# A nanobody against a Streptomyces acyl carrier protein

The binder covers a patch of Streptomyces acyl carrier protein made up of an exposed loop, the last helix and the short tail beyond it. Acidic side chains and leucines share the helix, while the loop offers backbone groups and charges of both signs.

Target sequence: MQDLDDFVFLVSSEIGIPVTRDNVGASFDELPRWDSMLMLALLVMLERETQRRIAVPDALESTSLLDLYELAVAP

Starting nanobody sequence: QVQLVESGGGLVRPGGSLRLSCAASGSTSSIFSMGWYRQAPGKQRELVARILPDDEIYYADSVKGRFTISRDNAKNAVYLQMNSLKPEDTAVYYCNALSKLDGVEWYWGQGTQVTVSS

Co-folded model of the target and the binder:
Amino acid sequence: MQDLDDFVFLVSSEIGIPVTRDNVGASFDELPRWDSMLMLALLVMLERETQRRIAVPDALESTSLLDLYELAVAP
Amino acid sequence: QVQLVESGGGLVRPGGSLRLSCAASGSTSSIFSMGWYRQAPGKQRELVARILPDDEIYYADSVKGRFTISRDNAKNAVYLQMNSLKPEDTAVYYCNALSKLDGVEWYWGQGTQVTVSS
Repeated sequence: MQDLDDFVFLVSSEIGIPVTRDNVGASFDELPRWDSMLMLALLVMLERETQRRIAVPDALESTSLLDLYELAVAP
Repeated sequence: QVQLVESGGGLVRPGGSLRLSCAASGSTSSIFSMGWYRQAPGKQRELVARILPDDEIYYADSVKGRFTISRDNAKNAVYLQMNSLKPEDTAVYYCNALSKLDGVEWYWGQGTQVTVSS
């Protein structure tokens, strides 16, 4: 996973949320097909793609997929 | 520790402009991302604009073309220029930073009220 474009592609293809660069920052409650049960699947995908674990409390403070992307790619 | 202080909020008529400022202090070298969120009464907090680590900028669809986020790294500050303001922009605006010290942490300002009303 090299950039935001890769992230939106992986979420759309593996998690099944129709996300683009235009709506990646939308709040979860406004995102089509978002289900809070998908959070764990998303964190597993991000750990696989970045080789780093995102702590669940930090993920739960996120309001959008873009927030999770920033946690995953933190320097 | 990072502290964020917002300023620039106020009352403005529809079509008007405001410029919000956010100054960071404390362990500012650990900050890698900053942005603006807002929360209207009875609604959940939503992202307004963010400068990503690679200098890409995200804007919420509702503010594209009207709001501009910018930063001044020498001052550890981020700004939100808000033009063509509408009543639906009325909210408390929060500055936010992501910082990495021992782990990744969110830091929030206290918020500044923006009211757009005739």

Numbering runs sequentially along each chain and follows no antibody scheme. All structures and outcomes here are computational predictions, and none has been confirmed by experiment. Each mutant makes one replacement in the binder and is compared with the best design so far, initially the starting nanobody.

## Tyr58 to Phe

Following Tyr58 to Phe in CDR2, predicted affinity decreases. The tyrosine hydrogen-bonds to the backbone of target Asp22 and Gly25 and packs against target Val24, Gly25 and Leu66. Phenylalanine keeps the Val24 and Leu66 packing but makes no hydrogen bonds, suggesting that the hydroxyl helps hold the loop.

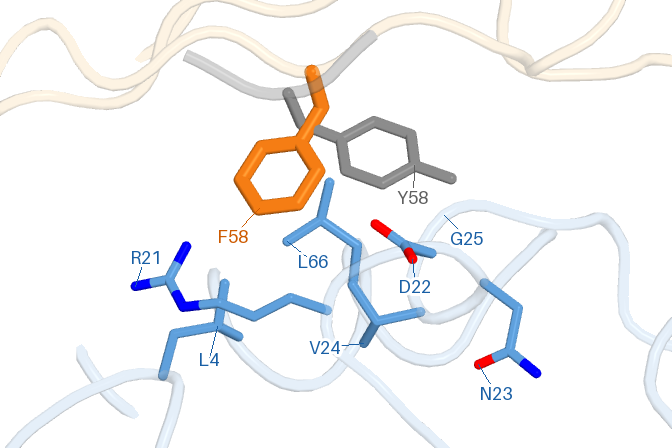
Tyr58 to Phe near target Asp22, Gly25 and Leu66, with the old side chain gray, the new one orange and target residues blue. Only one of the repeated predictions is pictured each time, with dashes for its possible hydrogen bonds; the text follows the consensus of the predictions, so the two can differ.

## Ser33 to Asn

Under Ser33 to Asn in CDR1, the modelled interface becomes weaker. Serine hydrogen-bonds to target Glu70, whereas the mutant has no reliable binding pose. The site may have little room for a larger side chain.

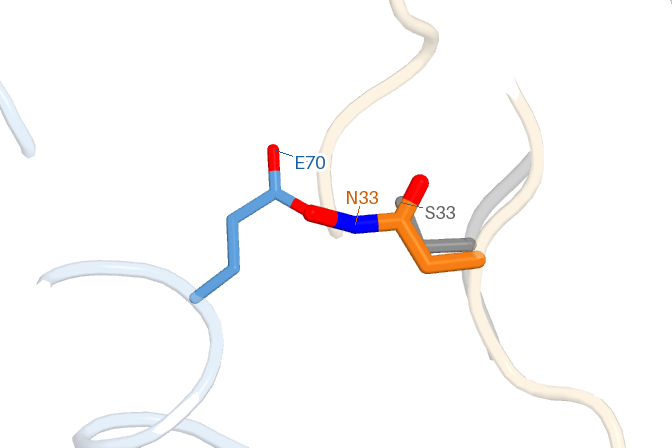
Ser33 to Asn beside target Glu70.

## Pro53 to Asn

With Pro53 to Asn in CDR2, the mutant is predicted to outperform the best design so far. Proline only grazes target Glu70. Asparagine hydrogen-bonds to Glu70 through its own backbone, bonds to the backbone of target Val73 and rests against target Pro75. Gaining a backbone NH, which proline lacks, plausibly helps. Asn53 is carried forward.

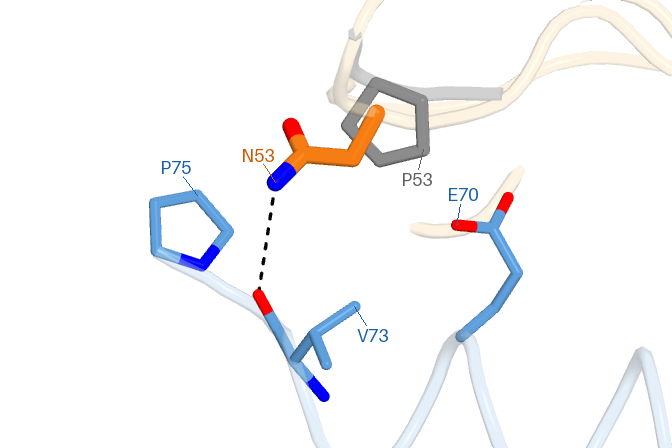
Pro53 to Asn with target Glu70, Val73 and Pro75.

## Tyr58 to Lys

The computed affinity of the Tyr58 to Lys mutant comes out far behind. No dependable pose emerges. A flexible, charged chain probably cannot reproduce tyrosine's combination of ring packing and hydrogen bonds to the target loop.

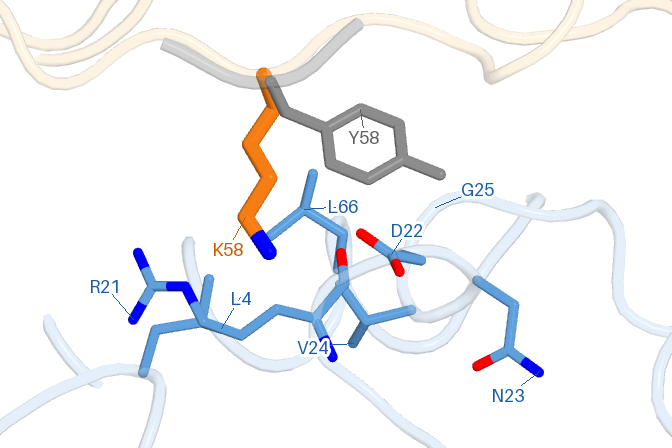
Tyr58 to Lys, laid onto the earlier design's pose, near target Asp22, Val24 and Gly25.

## Leu98 to Arg

Predicted affinity increases following Leu98 to Arg in CDR3. Leucine simply packs against target Glu70. Arginine preserves that contact, adds a salt bridge to it and hydrogen-bonds to the backbone of target Asp67. Positive charge appears to suit this acidic helix, even though binder Tyr37, Arg45 and Asn53 lose hydrogen bonds. Arg98 is kept.

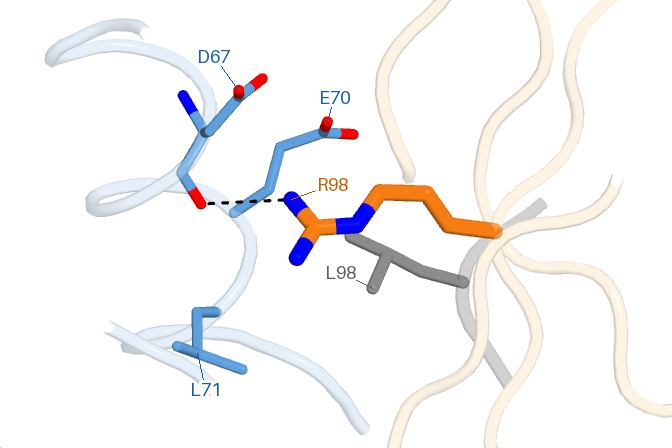
Leu98 to Arg with target Asp67, Glu70 and Leu71.

## Phe32 to Tyr

Under Phe32 to Tyr in CDR1, the interface is predicted to become much weaker. Both rings lie against target Ala74 and Pro75, and tyrosine adds a hydrogen bond to the backbone of target Glu70. However, binder Arg98 loses its salt bridge and binder Lys100 its bond to the Pro75 backbone. Accommodating the hydroxyl may cost more than it returns.

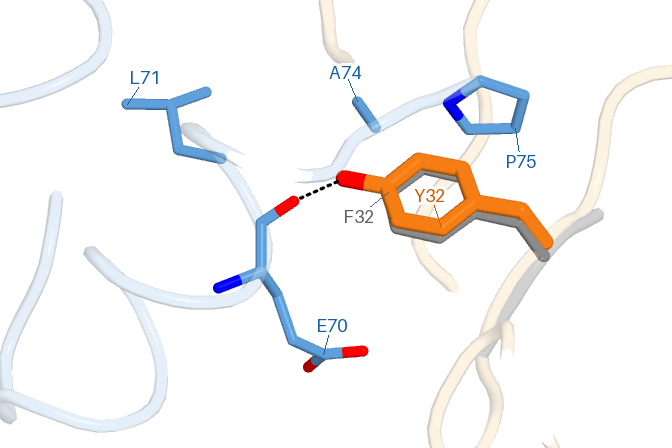
Phe32 to Tyr with target Glu70, Ala74 and Pro75.

## Tyr58 to Asn

Against Tyr58 to Asn, the best design so far remains the better predicted binder. Asparagine touches target Leu4 and Leu66 and bonds to the backbone of target Arg21, but gives up tyrosine's contacts with target Asp22, Val24 and Gly25. Binder Glu56 also loses its salt bridge to Arg21. The short amide seems unable to cover the same stretch of loop.

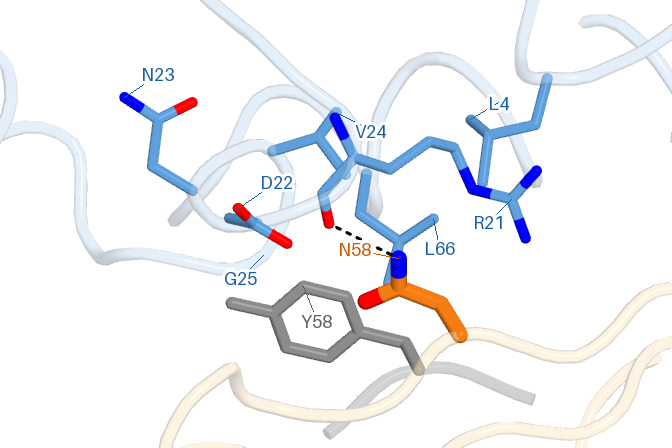
Tyr58 to Asn with target Leu4, Arg21 and Leu66.

## Glu56 to Asp

The Glu56 to Asp mutant, in CDR2, comes out ahead in computed affinity. Either acid forms a salt bridge with target Arg21. Elsewhere, binder Lys100 no longer sits near the like charge of target Arg52, and binder Leu47 leaves target Gly25. The shorter acid may hold its bridge with less flexibility, but the contacts do not settle the cause. Asp56 is carried forward.

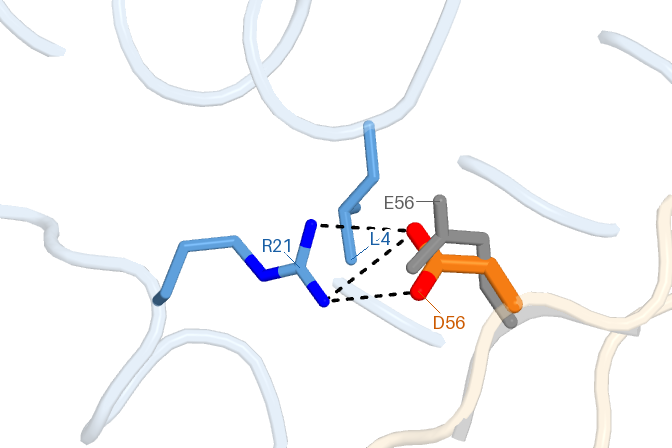
Glu56 to Asp with target Leu4 and Arg21.

## Leu52 to Tyr

Following Leu52 to Tyr in CDR2, predicted affinity falls sharply. Leucine packs against target Leu66 and Glu70. Tyrosine keeps the Glu70 contact and adds a hydrogen bond there, but loses Leu66. The hydrophobic fit is probably worth more than the new polar contact.

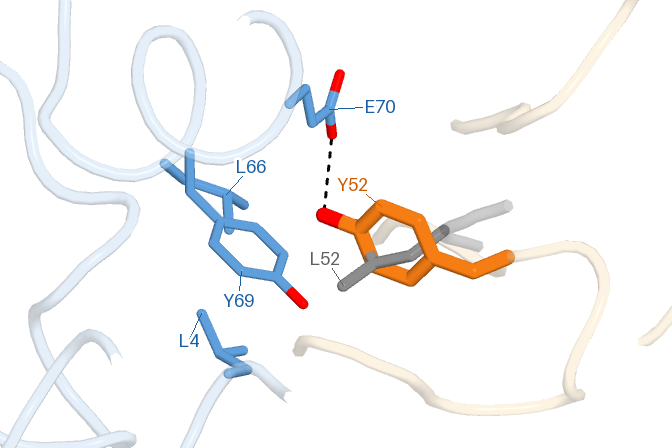
Leu52 to Tyr with target Leu66, Tyr69 and Glu70.

## Ser33 to Lys

Under Ser33 to Lys, the modelled interface weakens. Despite their opposite charges, lysine only packs against target Glu70, losing serine's hydrogen bond without forming a salt bridge. Binder Asp56 and Ile57 also let go of target Arg21. As with asparagine, the extra size may be the problem.

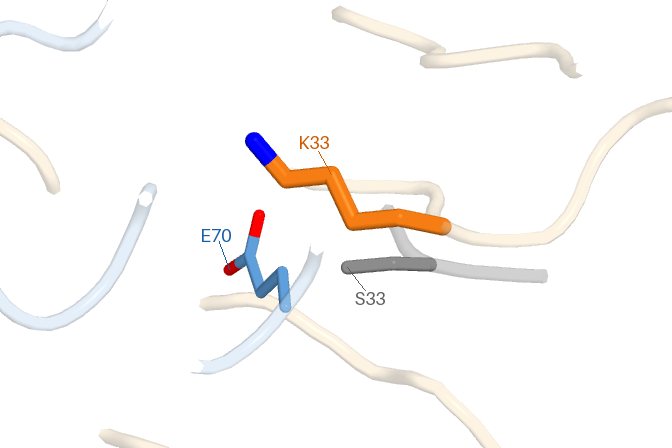
Ser33 to Lys beside target Glu70.

## Ile57 to Asp

With Ile57 to Asp in CDR2, the best design so far keeps its predicted lead. The isoleucine backbone hydrogen-bonds to target Arg21, which aspartate scarcely reaches. Since the lost bond belongs to the backbone, the replacement may act by altering the local shape of the chain.

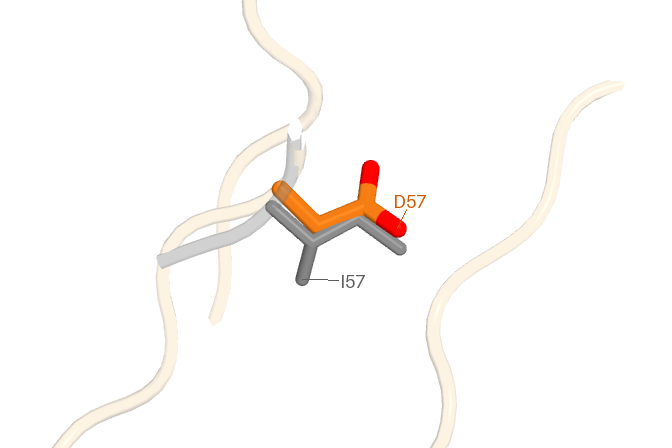
Ile57 to Asp, with no target residue close enough to draw.

## Gly103 to Arg

The computed affinity of Gly103 to Arg, in CDR3, comes out about even. Glycine has no lasting target contact, while arginine forms a salt bridge with target Asp58. Binder Lys100 moves back near target Arg52, and that repulsion may offset the gain. Gly103 stays.

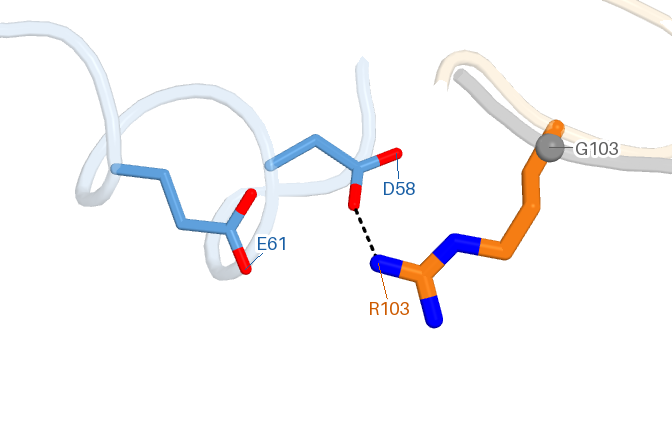
Gly103 to Arg with target Asp58 and Glu61.

## Val104 to Ile

Predicted affinity is roughly maintained following Val104 to Ile in CDR3. Both side chains pack against target Leu71, so the extra carbon appears to add little. Val104 is retained.

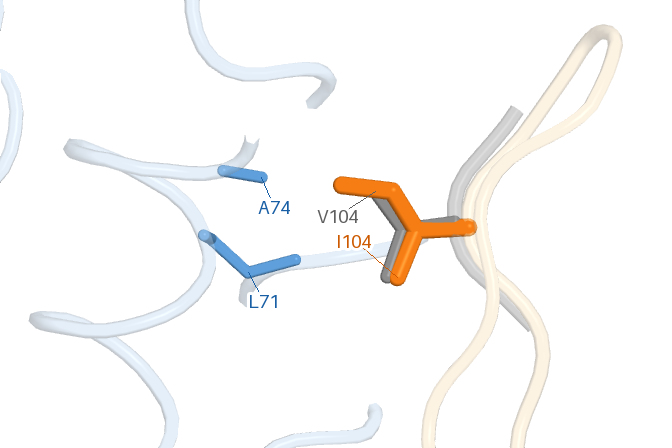
Val104 to Ile with target Leu71 and Ala74.

## Trp106 to Tyr

Under Trp106 to Tyr in CDR3, the computed interface becomes weaker. Tryptophan lies against target Asp67, whereas tyrosine only brushes target Glu61, Ser62 and Asp67. The smaller ring probably cannot span the gap as well.

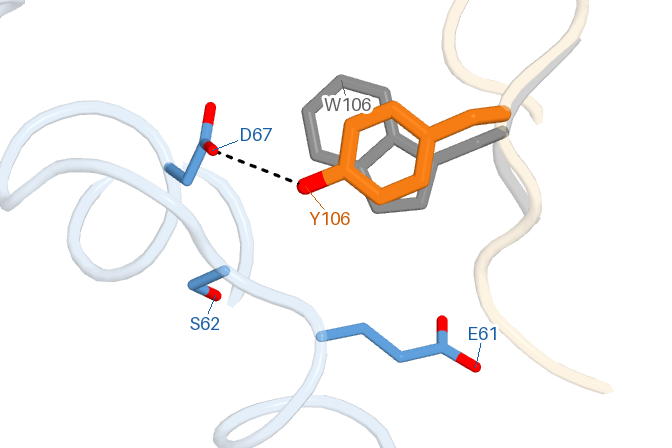
Trp106 to Tyr with target Glu61, Ser62 and Asp67.

## Leu52 to Arg

Against Leu52 to Arg, the best design so far is by far the better predicted binder. Arginine packs against target Tyr69 and Glu70 without forming a salt bridge, and binder Asp56 loses its bridge to target Arg21. Like tyrosine, arginine abandons target Leu66, again suggesting a site for a compact hydrophobic side chain.

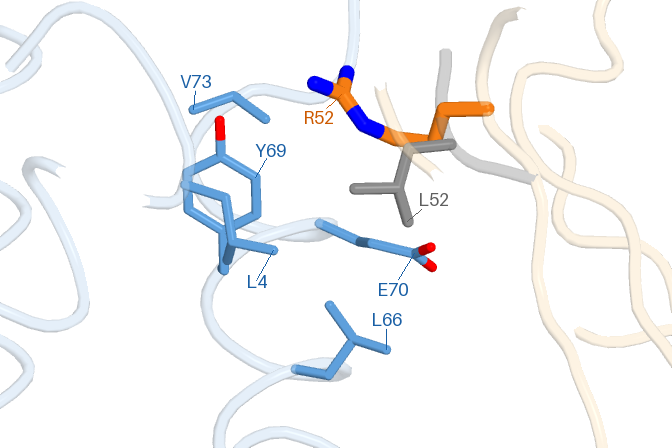
Leu52 to Arg with target Leu66, Tyr69 and Glu70.

## Tyr58 to Gln

The Tyr58 to Gln mutant comes out far behind in predicted affinity, and its placement on the target is uncertain. Glutamine can form hydrogen bonds, but presumably lacks the rigid, broad surface that tyrosine sets against target Val24, Gly25 and Leu66.

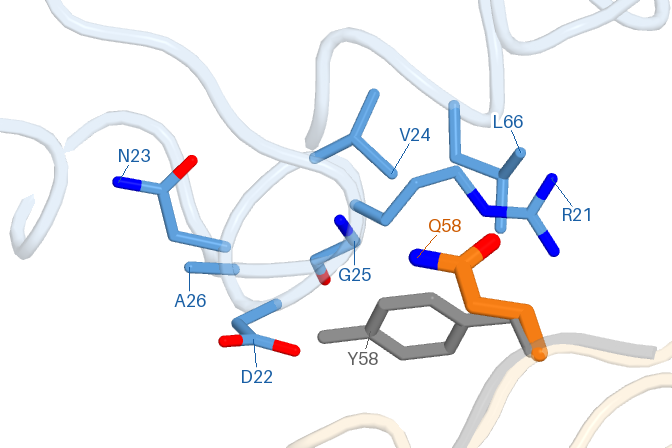
Tyr58 to Gln, laid onto the earlier design's pose, near target Val24, Gly25 and Leu66.

## Arg50 to Asn

Following Arg50 to Asn in CDR2, modelled affinity drops steeply. The salt bridge to target Glu70 becomes a neutral hydrogen bond. Binder Arg98 gains a bridge to target Asp67, but binder Phe32, Leu52 and Asp56 all lose contacts. This suggests that the original charge pair helps position the wider interface.

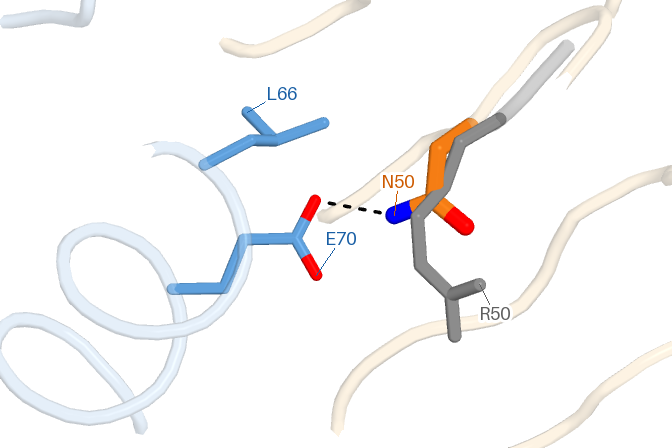
Arg50 to Asn with target Leu66 and Glu70.

## Ile57 to Thr

Under Ile57 to Thr, the predicted interface is neither clearly stronger nor weaker. The backbone hydrogen bond to target Arg21 survives. Threonine, unlike aspartate, shares isoleucine's branching next to the backbone, which may preserve the local shape. Ile57 stays.

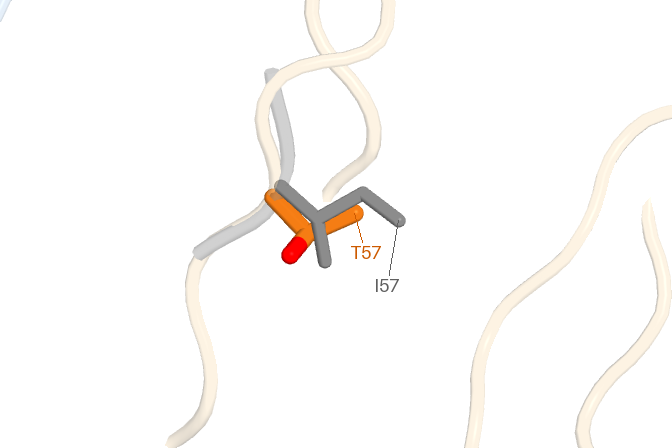
Ile57 to Thr, with no target residue close enough to draw.

## The resulting design

The best design overall carries Pro53 to Asn, Leu98 to Arg and Glu56 to Asp. It is predicted to bind far better than the starting nanobody, with a confidently modelled interface.

Final sequence: QVQLVESGGGLVRPGGSLRLSCAASGSTSSIFSMGWYRQAPGKQRELVARILNDDDIYYADSVKGRFTISRDNAKNAVYLQMNSLKPEDTAVYYCNARSKLDGVEWYWGQGTQVTVSS

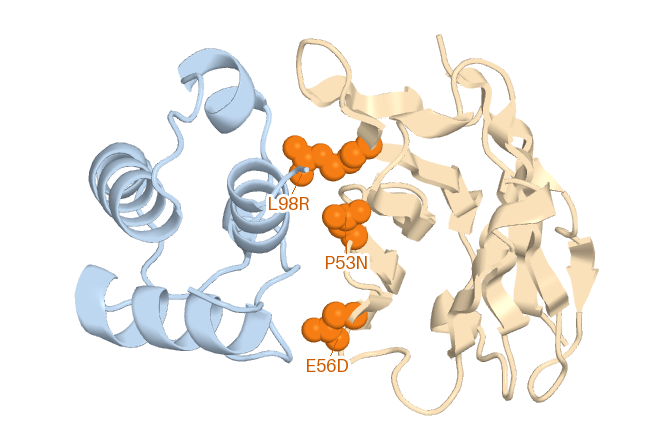
The final complex, with the target pale blue, the binder pale orange and side chains that differ from the start as orange spheres.

## What this target wants

The predictions favor surrounding target Glu70 with arginines at binder positions 50 and 98 and a small hydrogen-bonding serine at 33. On the target loop they favor binder Tyr58, with both ring and hydroxyl, and the short acid Asp56 paired with target Arg21. A branched residue at binder position 57, isoleucine or threonine, preserves the backbone bond to that arginine.

For packing, the predictions favor binder Leu52 on target Leu66, Phe32 and Asn53 against the target's tail, and Trp106 on target Asp67. Valine or isoleucine at binder position 104 serves equally well against target Leu71.

They argue against enlarging binder Ser33, putting large polar side chains at 52, adding a hydroxyl at 32, placing aspartate at 57, shrinking Trp106 or exchanging Arg50 or Tyr58 for the alternatives tried. A new hydrogen bond or salt bridge is no guarantee of better predicted binding, especially when established contacts are lost alongside it.